Scientist: What is the target, and where does the binder sit?

Colleague: It is bacterial phosphoribosylglycinamide formyltransferase 2, possibly just one domain of it. The site combines a strand near the end of the target chain with a neighbouring, largely nonpolar surface of helix and sheet. A 91-residue minibinder pairs its fourth strand with that strand and lays its second helix across the surface.

Scientist: The target sequence is: MKIGTPLSPNATRVMLLGSGELGKEVIIALQRLGVEVIAVDRYANAPGHQVAHRSHVIDMTNSDTLLNLVKLEKPHYIVPEIEAINTDVLAQIEKSGDAIVIPTVKAVQLTMTEKVFAI

The starting binder is: GEARAKRVAERMLRRYPDTAREAVDADGNTVYVFLVNGRRSTITVMYDEEDGQWLFRFAANEPESAEDEQAILIAIKELEAHVVLDLIENQ

The two are predicted to dock like this:
């Protein structure tokens, strides 16, 4: 599978729901891998907004607002990074096939220097 | 499975070219050893029998500075992004 080139017709677009300090680091790494990243949070100038190709400020718990943003941006993949998200809408998007919702990478931080990821 | 876990680890380690050595721990798990900001870190690939799933365990030696701590955080988030990318590529 080819990722394509950001901001081109063949780009792979990932929408990150939650763009705080941790989301920022995920966005930076995704950009290094050639992904076009759309950063979303509920407040302006979130850390991840500063490093994404596009950014949005919305209430992610509001169903119409989240659905409309997904229709506008047409991401191929949605990655939820926080819990304050309308999960019924995510299920709806997944069922309709408008985007693939990637489950939050399940991870447990054991110590400052040790983290376990499930795959 | 295991092949996917190793693929993800190897892709992440391309950014850490110094020493990405494959070893085996006491429980028989594959361990990748590499340097983050000049300090030893590992990714262990292991199987969780209870949940029936493969795990990555990232571990680093204790940081000696704020720079070390930030480098460890970035490495952790890089691993997360490689998991996401692998899911995307293998749809």
């Amino acid at each position: 599978m080819k990722i394509g080139t950001p901001l081109s017709p063949n780009a792979t677009r990932v929408m990150l729901l939650g763009s705080g300090e941790l989301g920022k680091e995920v966005i930076i790494a995704l950009q290094r891998l050639g992904v076009e990243v759309i950063a979303v949070d509920r407040y302006a100038n979130a850390p991840g907004h500063q490093v994404a190709h596009r950014s949005h400020v919305i209430d992610m718990t509001n169903s119409d607002t989240l659905l409309n943003l997904v229709k506008l941006e047409k991401p191929h993949y949605i990655v939820p990074e926080i819990e304050a998200i309308n999960t019924d809408v995510l299920a709806q998007i997944e069922k309709s096939g408008d985007a693939i919702v990637i489950p939050t990478v399940k991870a447990v931080q054991l110590t400052m220097t040790e983290k376990v990821f499930a795959i | 499975g295991e092949a996917r876990a190793k693929r993800v680890a190897e892709r992440m380690l391309r950014r850490y070219p110094d020493t990405a050595r494959e070893a085996v721990d006491a429980d028989g798990n594959t361990v990748y050893v590499f340097l983050v900001n000049g300090r030893r870190s590992t990714i262990t690939v292991m199987y969780d029998e209870e949940d029936g799933q493969w795990l990555f365990r990232f571990a680093a030696n204790e940081p000696e500075s704020a720079e070390d701590e930030q480098a460890i955080l970035i490495a952790i988030k890089e691993l997360e992004a490689h998991v996401v990318l692998d899911l995307i590529e293998n749809q």

How should I read the trials?

Colleague: Each makes one change to the working design, the best so far, and is compared with it. Structures and binding effects alike are computed, and none has been tested experimentally.

Scientist: Is p.Leu87Arg expected to keep, gain or lose binding?

Colleague: Likely to gain a great deal. Binder Leu87, late in the second helix, rests against target Ile102. Arginine keeps that contact, reaches target Val105 and hydrogen-bonds to the backbone of target Pro103. Its long stem probably supplies packing while its tip satisfies a backbone carbonyl. Binder Ala5 also meets target Ile119. This becomes the working design.

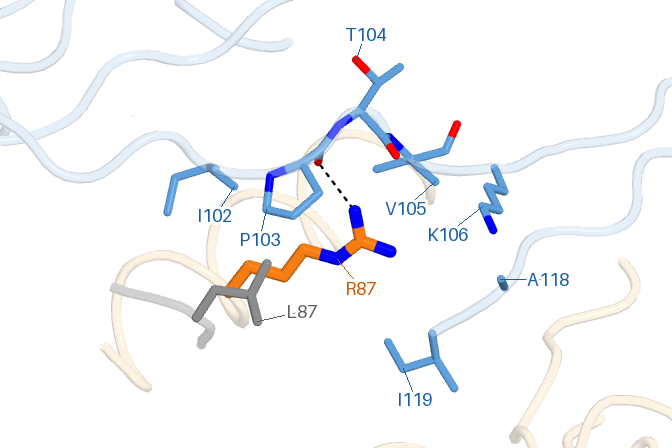
The p.Leu87Arg change, with the old side chain gray, the new one orange, and target residues including Ile102, Pro103 and Val105 blue. The close-ups each come from a single predicted structure, whose polar contacts are dashed; only those that persist from model to model count as bonds in the text.

Scientist: Rate p.Lys77Met for its effect on binding.

Colleague: Very harmful, the prediction says. Binder Lys77, midway along the second helix, lies against target Leu22 and Glu25; methionine trades Glu25 for target Val26. Binder Ala81 and Val84 gain packing, but binder Ala60, Ile76 and Val83 lose contacts. Perhaps a long side chain turned toward Val26 seats the helix less well. Lysine stays.

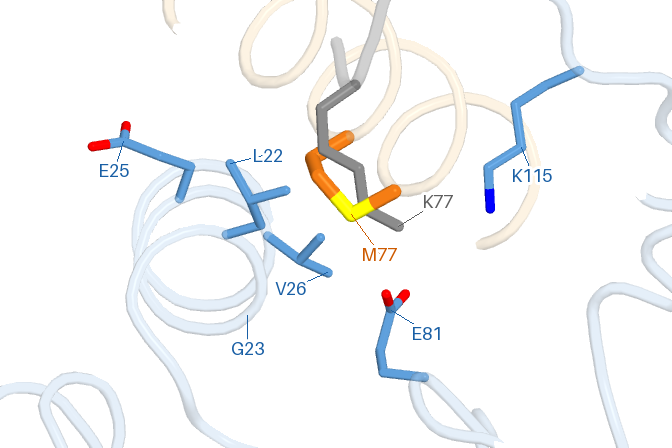
The p.Lys77Met change beside target Leu22, Glu25 and Val26.

Scientist: Briefly: p.Lys77Gly and binding?

Colleague: Predicted to improve it. Glycine only grazes target Leu22 and Glu25, where lysine packs. However, binder Gln70 now hydrogen-bonds to target Glu25, and binder Leu73 meets target Glu21 and Glu25, although some contacts elsewhere go. Glycine usually costs helix stability, so I infer that removing bulk compensates by letting its neighbours settle closer. The working design now carries Gly77 and Arg87.

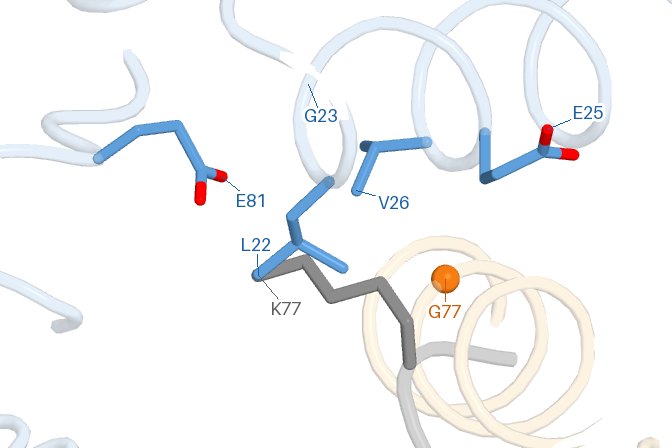
The p.Lys77Gly change beside target Leu22, Glu25 and Val26.

Scientist: Should p.Glu80Ala keep, gain or lose binding?

Colleague: It is expected to keep it. Binder Glu80, in the second helix, touches target Val26 and Phe117 but sits near the negative charge of target Glu81. Alanine retains only the Phe117 contact. Relief from repulsion may offset the lost packing. The change is not adopted.

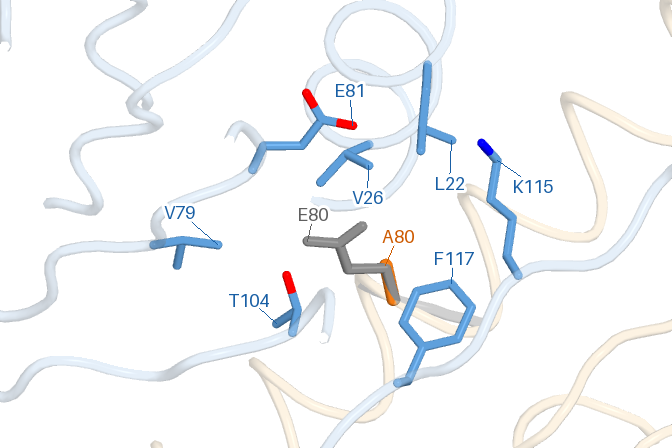
The p.Glu80Ala change among target Val26, Glu81 and Phe117.

Scientist: How would you rate p.Ala5Gln?

Colleague: Very harmful to predicted binding. Binder Ala5, in the first helix, only brushes target Ile119, and glutamine finds no lasting partner. The binder shifts, with its Trp54 pairing with the backbone of target Lys106 instead of Ile119. A larger residue may disturb the strand pairing, though so faint an original contact explains little. Alanine stays.

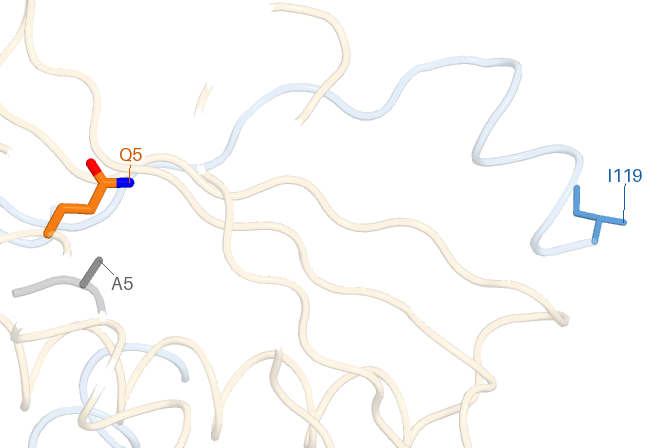
The p.Ala5Gln change with target Ile119.

Scientist: In short, p.His82Phe and binding?

Colleague: No appreciable effect is predicted. Either ring at this second-helix position leans on target Leu33, so the more hydrophobic one apparently adds little. Target Ile119 gains a contact with binder Val83 and loses one with binder Arg4. The working design keeps histidine.

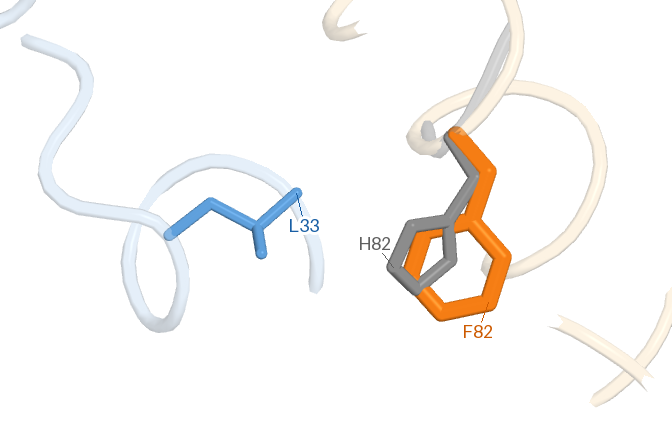
The p.His82Phe change next to target Leu33.

Scientist: Would p.Phe56Arg keep, gain or lose binding?

Colleague: It is predicted to lose binding. Binder Phe56, in the fourth strand, forms a backbone hydrogen bond with target Phe117 and nestles against it and target Ile119. Arginine scarcely reaches either, and the backbone bond between binder Trp54 and target Ile119 also disappears. A charge probably suits this nonpolar patch poorly, loosening the paired strands. The change is dropped.

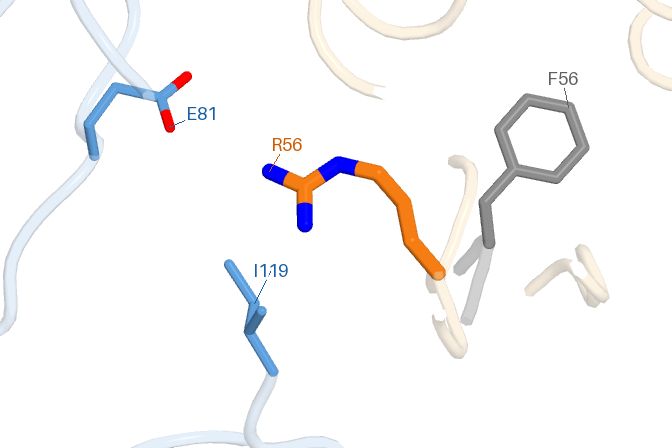
The p.Phe56Arg change with target Glu81 and Ile119, the old binder overlaid on the new pose.

Scientist: Your rating for p.Glu69Phe?

Colleague: Strongly harmful, as modelled. Binder Glu69, early in the second helix, lightly touches target Met112. Phenylalanine instead contacts target Met1, Ile3, Val14, Leu30, Val35 and Tyr77, with the binder in a different pose. An exposed aromatic ring may favor a competing hydrophobic patch at the expense of the original interface. Glutamate stays.

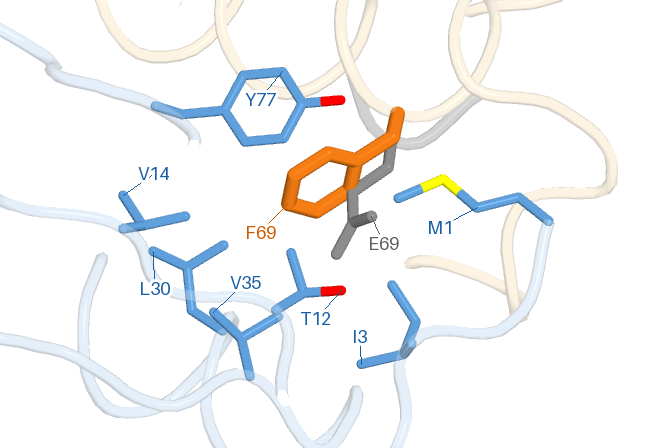
The p.Glu69Phe change with target Ile3, Val14, Leu30 and Tyr77, the old binder overlaid on the new pose.

Scientist: Briefly, what does p.Gln91Pro do to binding?

Colleague: Essentially nothing, by prediction. Binder Gln91, at the chain's end, touches and hydrogen-bonds to target Tyr77. Proline holds no stable contact, while binder Val83 picks up target Ile119. A hydrogen bond at a flexible terminus is probably worth little. The working design is unchanged.

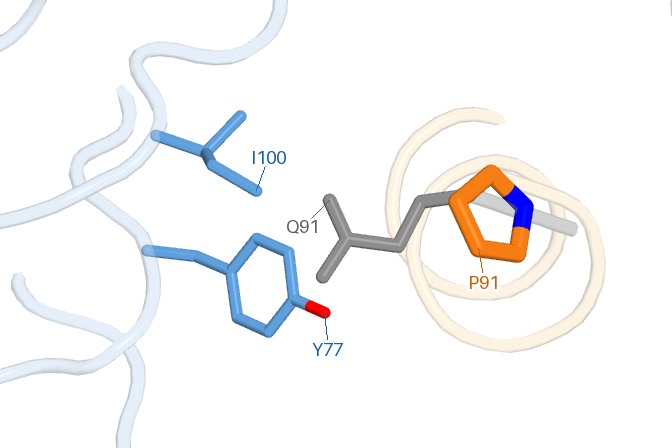
The p.Gln91Pro change near target Tyr77 and Ile100.

Scientist: Is p.Ile76Val expected to keep, gain or lose binding?

Colleague: Likely to keep it. Valine is one carbon smaller, yet reaches the same target residues from the second helix: Leu22, Lys115 and Phe117. Binder Phe56 loses its packing with target Phe117, while binder Ala5 gains target Ile119. Either branched side chain seems adequate, and isoleucine stays.

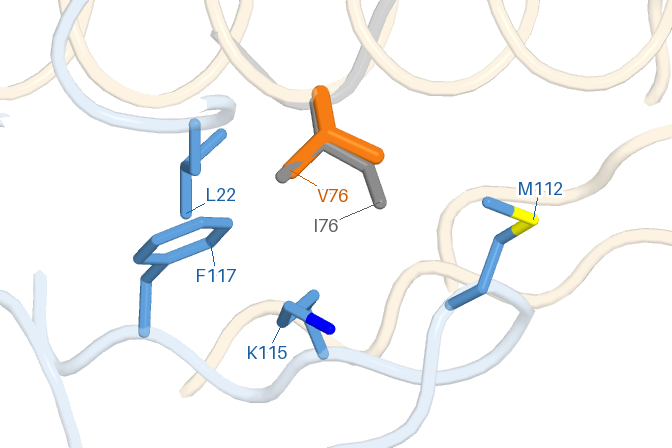
The p.Ile76Val change among target Leu22, Lys115 and Phe117.

Scientist: Rate p.Phe56Leu.

Colleague: Beneficial, according to the prediction. Leucine preserves the backbone bond to target Phe117 and the packing against target Ile119, giving up phenylalanine's packing with Phe117. Binder Ala5, Phe58 and Val83 gain contacts, while binder Trp54 loses packing and binder Gln91 a hydrogen bond. A smaller residue that is still nonpolar may let the surroundings fit better. Leu56 joins the working design.

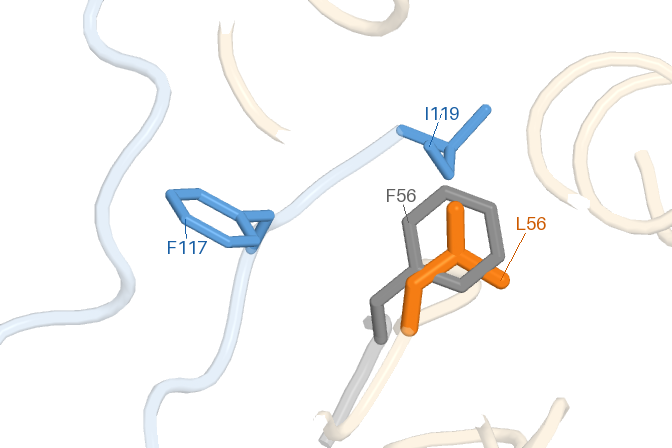
The p.Phe56Leu change beside target Phe117 and Ile119.

Scientist: In brief, p.Arg57Trp and binding?

Colleague: No real effect is expected. Binder Arg57, in the fourth strand, lies across target Glu114 and Val116, forming a salt bridge with the glutamate. Tryptophan hydrogen-bonds to that glutamate and covers target Leu110 and Val116. The exchange looks roughly even, and arginine stays.

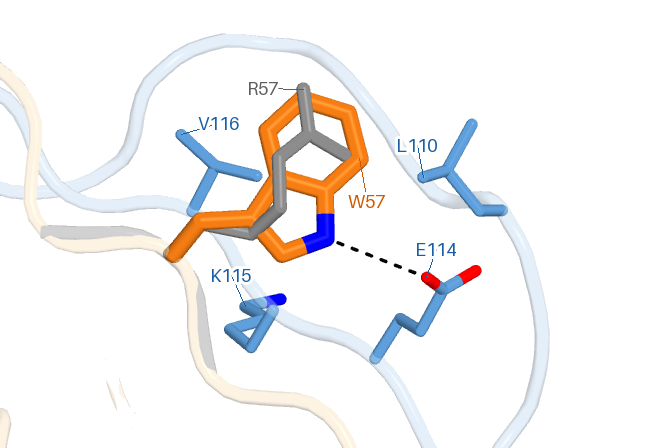
The p.Arg57Trp change with target Leu110, Glu114 and Val116.

Scientist: Does p.Glu80Asn keep, gain or lose binding?

Colleague: It is predicted to keep it. Like binder Glu80, asparagine touches target Val26 and Phe117 and hydrogen-bonds to target Thr104. It also replaces the repulsion from target Glu81 with a hydrogen bond, though binder Ile76 loses target Phe117. Since alanine is neutral too, that repulsion seems a minor burden. Glutamate remains.

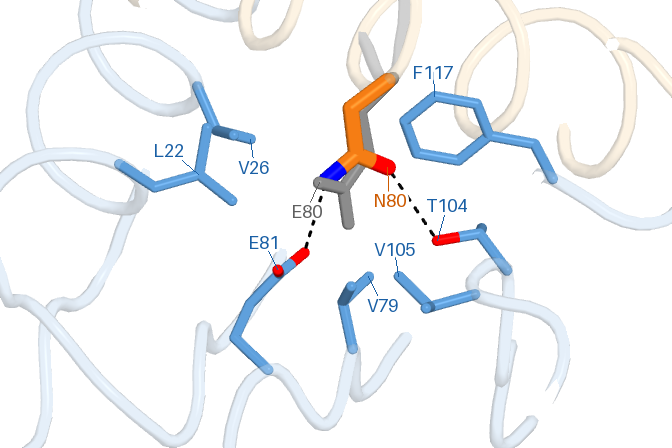
The p.Glu80Asn change among target Val26, Glu81, Thr104 and Phe117.

Scientist: How does p.Ile72Val rate?

Colleague: Neutral for computed binding. Binder Ile72, in the second helix, rests on target Thr113. The shorter valine just skims target Met112 and Thr113, and binder Phe58 also loses its packing there. That contact appears to contribute little. The change is not carried forward.

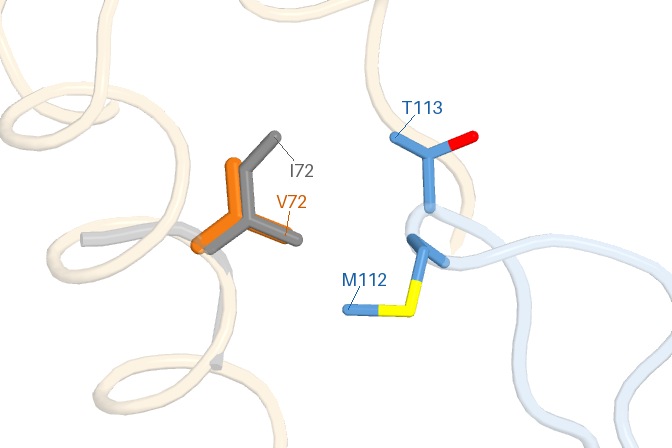
The p.Ile72Val change near target Met112 and Thr113.

Scientist: Briefly: p.Phe58Asn and binding?

Colleague: Predicted to impair it severely. Binder Phe58, in the fourth strand, touches target Thr113 and pairs with the backbone of target Lys115. Asparagine sustains neither contact, the binder shifts, and the salt bridge from binder Asp48 to target Lys106 breaks. Small, polar asparagine is a poor strand former and may fail to hold this segment in place. Phenylalanine stays.

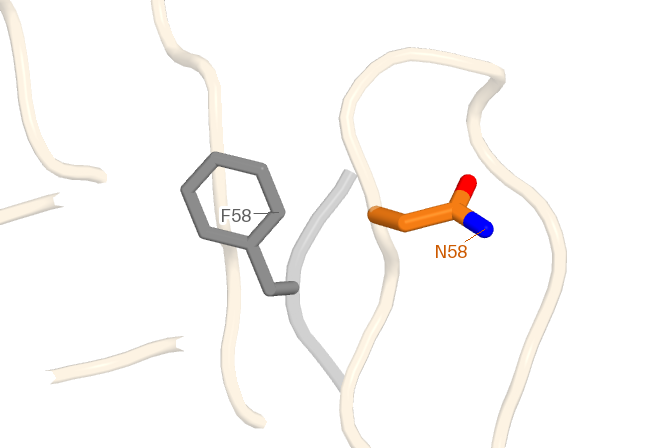
The p.Phe58Asn change, with the old binder overlaid on the new pose and no target residue near enough to draw.

Scientist: Is p.Gln53Val expected to keep, gain or lose binding?

Colleague: Likely to keep it. Binder Gln53, early in the fourth strand, hardly reaches target Lys106 and Ala118, and valine only brushes the latter. Valine generally suits strands, but seems to have little to grip here. Glutamine stays.

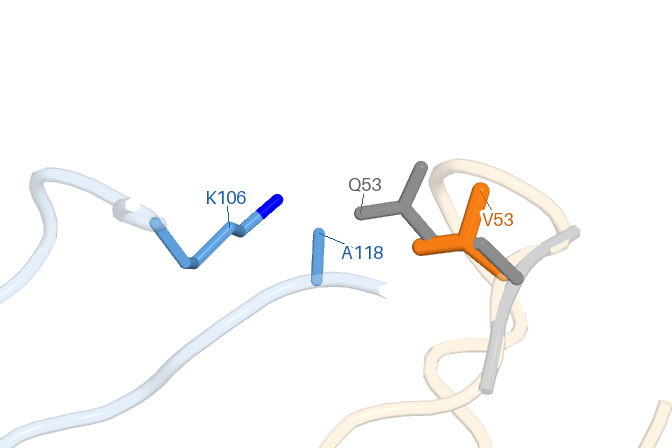
The p.Gln53Val change near target Lys106 and Ala118.

Scientist: Rate p.Arg15Asp.

Colleague: Neutral, by prediction. Binder Arg15, in the first helix, sits near another positive charge, target Arg32. Aspartate removes that repulsion but forms no persistent contact of its own. Water may screen these charges enough that their sign hardly matters. The working design keeps arginine.

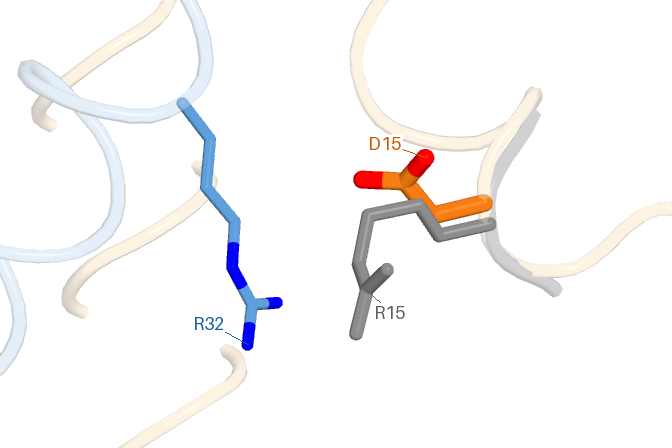
The p.Arg15Asp change with target Arg32.

Scientist: Which design is best overall?

Colleague: The one carrying p.Leu87Arg, p.Lys77Gly and p.Phe56Leu. It is predicted to bind far better than the start, with a confidently modelled interface.

Its sequence is: GEARAKRVAERMLRRYPDTAREAVDADGNTVYVFLVNGRRSTITVMYDEEDGQWLLRFAANEPESAEDEQAILIAIGELEAHVVLDRIENQ

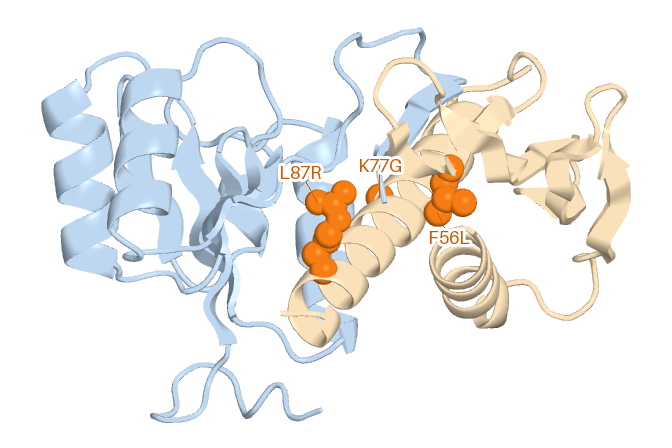
The whole final complex, with the target pale blue, the binder pale orange and side chains that differ from the start as orange spheres.

Scientist: So what does this target want from a binder?

Colleague: The predictions favor a strand whose backbone, at binder positions 54, 56, 58 and 60, pairs with the target stretch from Thr113 to Ile119. Binder position 56 does best nonpolar, with leucine ahead of phenylalanine, and 58 prefers phenylalanine to asparagine.

Alongside, they favor a helix presenting nonpolar side chains, such as binder Leu73, Ile76, Ala81, Val84 and Leu85, toward target Leu22, Leu30, Leu33 and Phe117, although most of these binder positions are not varied here. Glycine at binder position 77 apparently leaves room for close approach, and arginine at 87 combines packing on target Ile102 with a hydrogen bond to the target backbone, at Ala118 in the final model.

They disfavor binder Met77, Arg56, Asn58, Gln5 and Phe69, the last three of which move the binder from its pose. The changes tried at binder positions 15, 53, 57, 72, 76, 80, 82 and 91 make little difference, so preserving the strand pairing and the fit of the helix appears to matter more than removing every like-charge pair.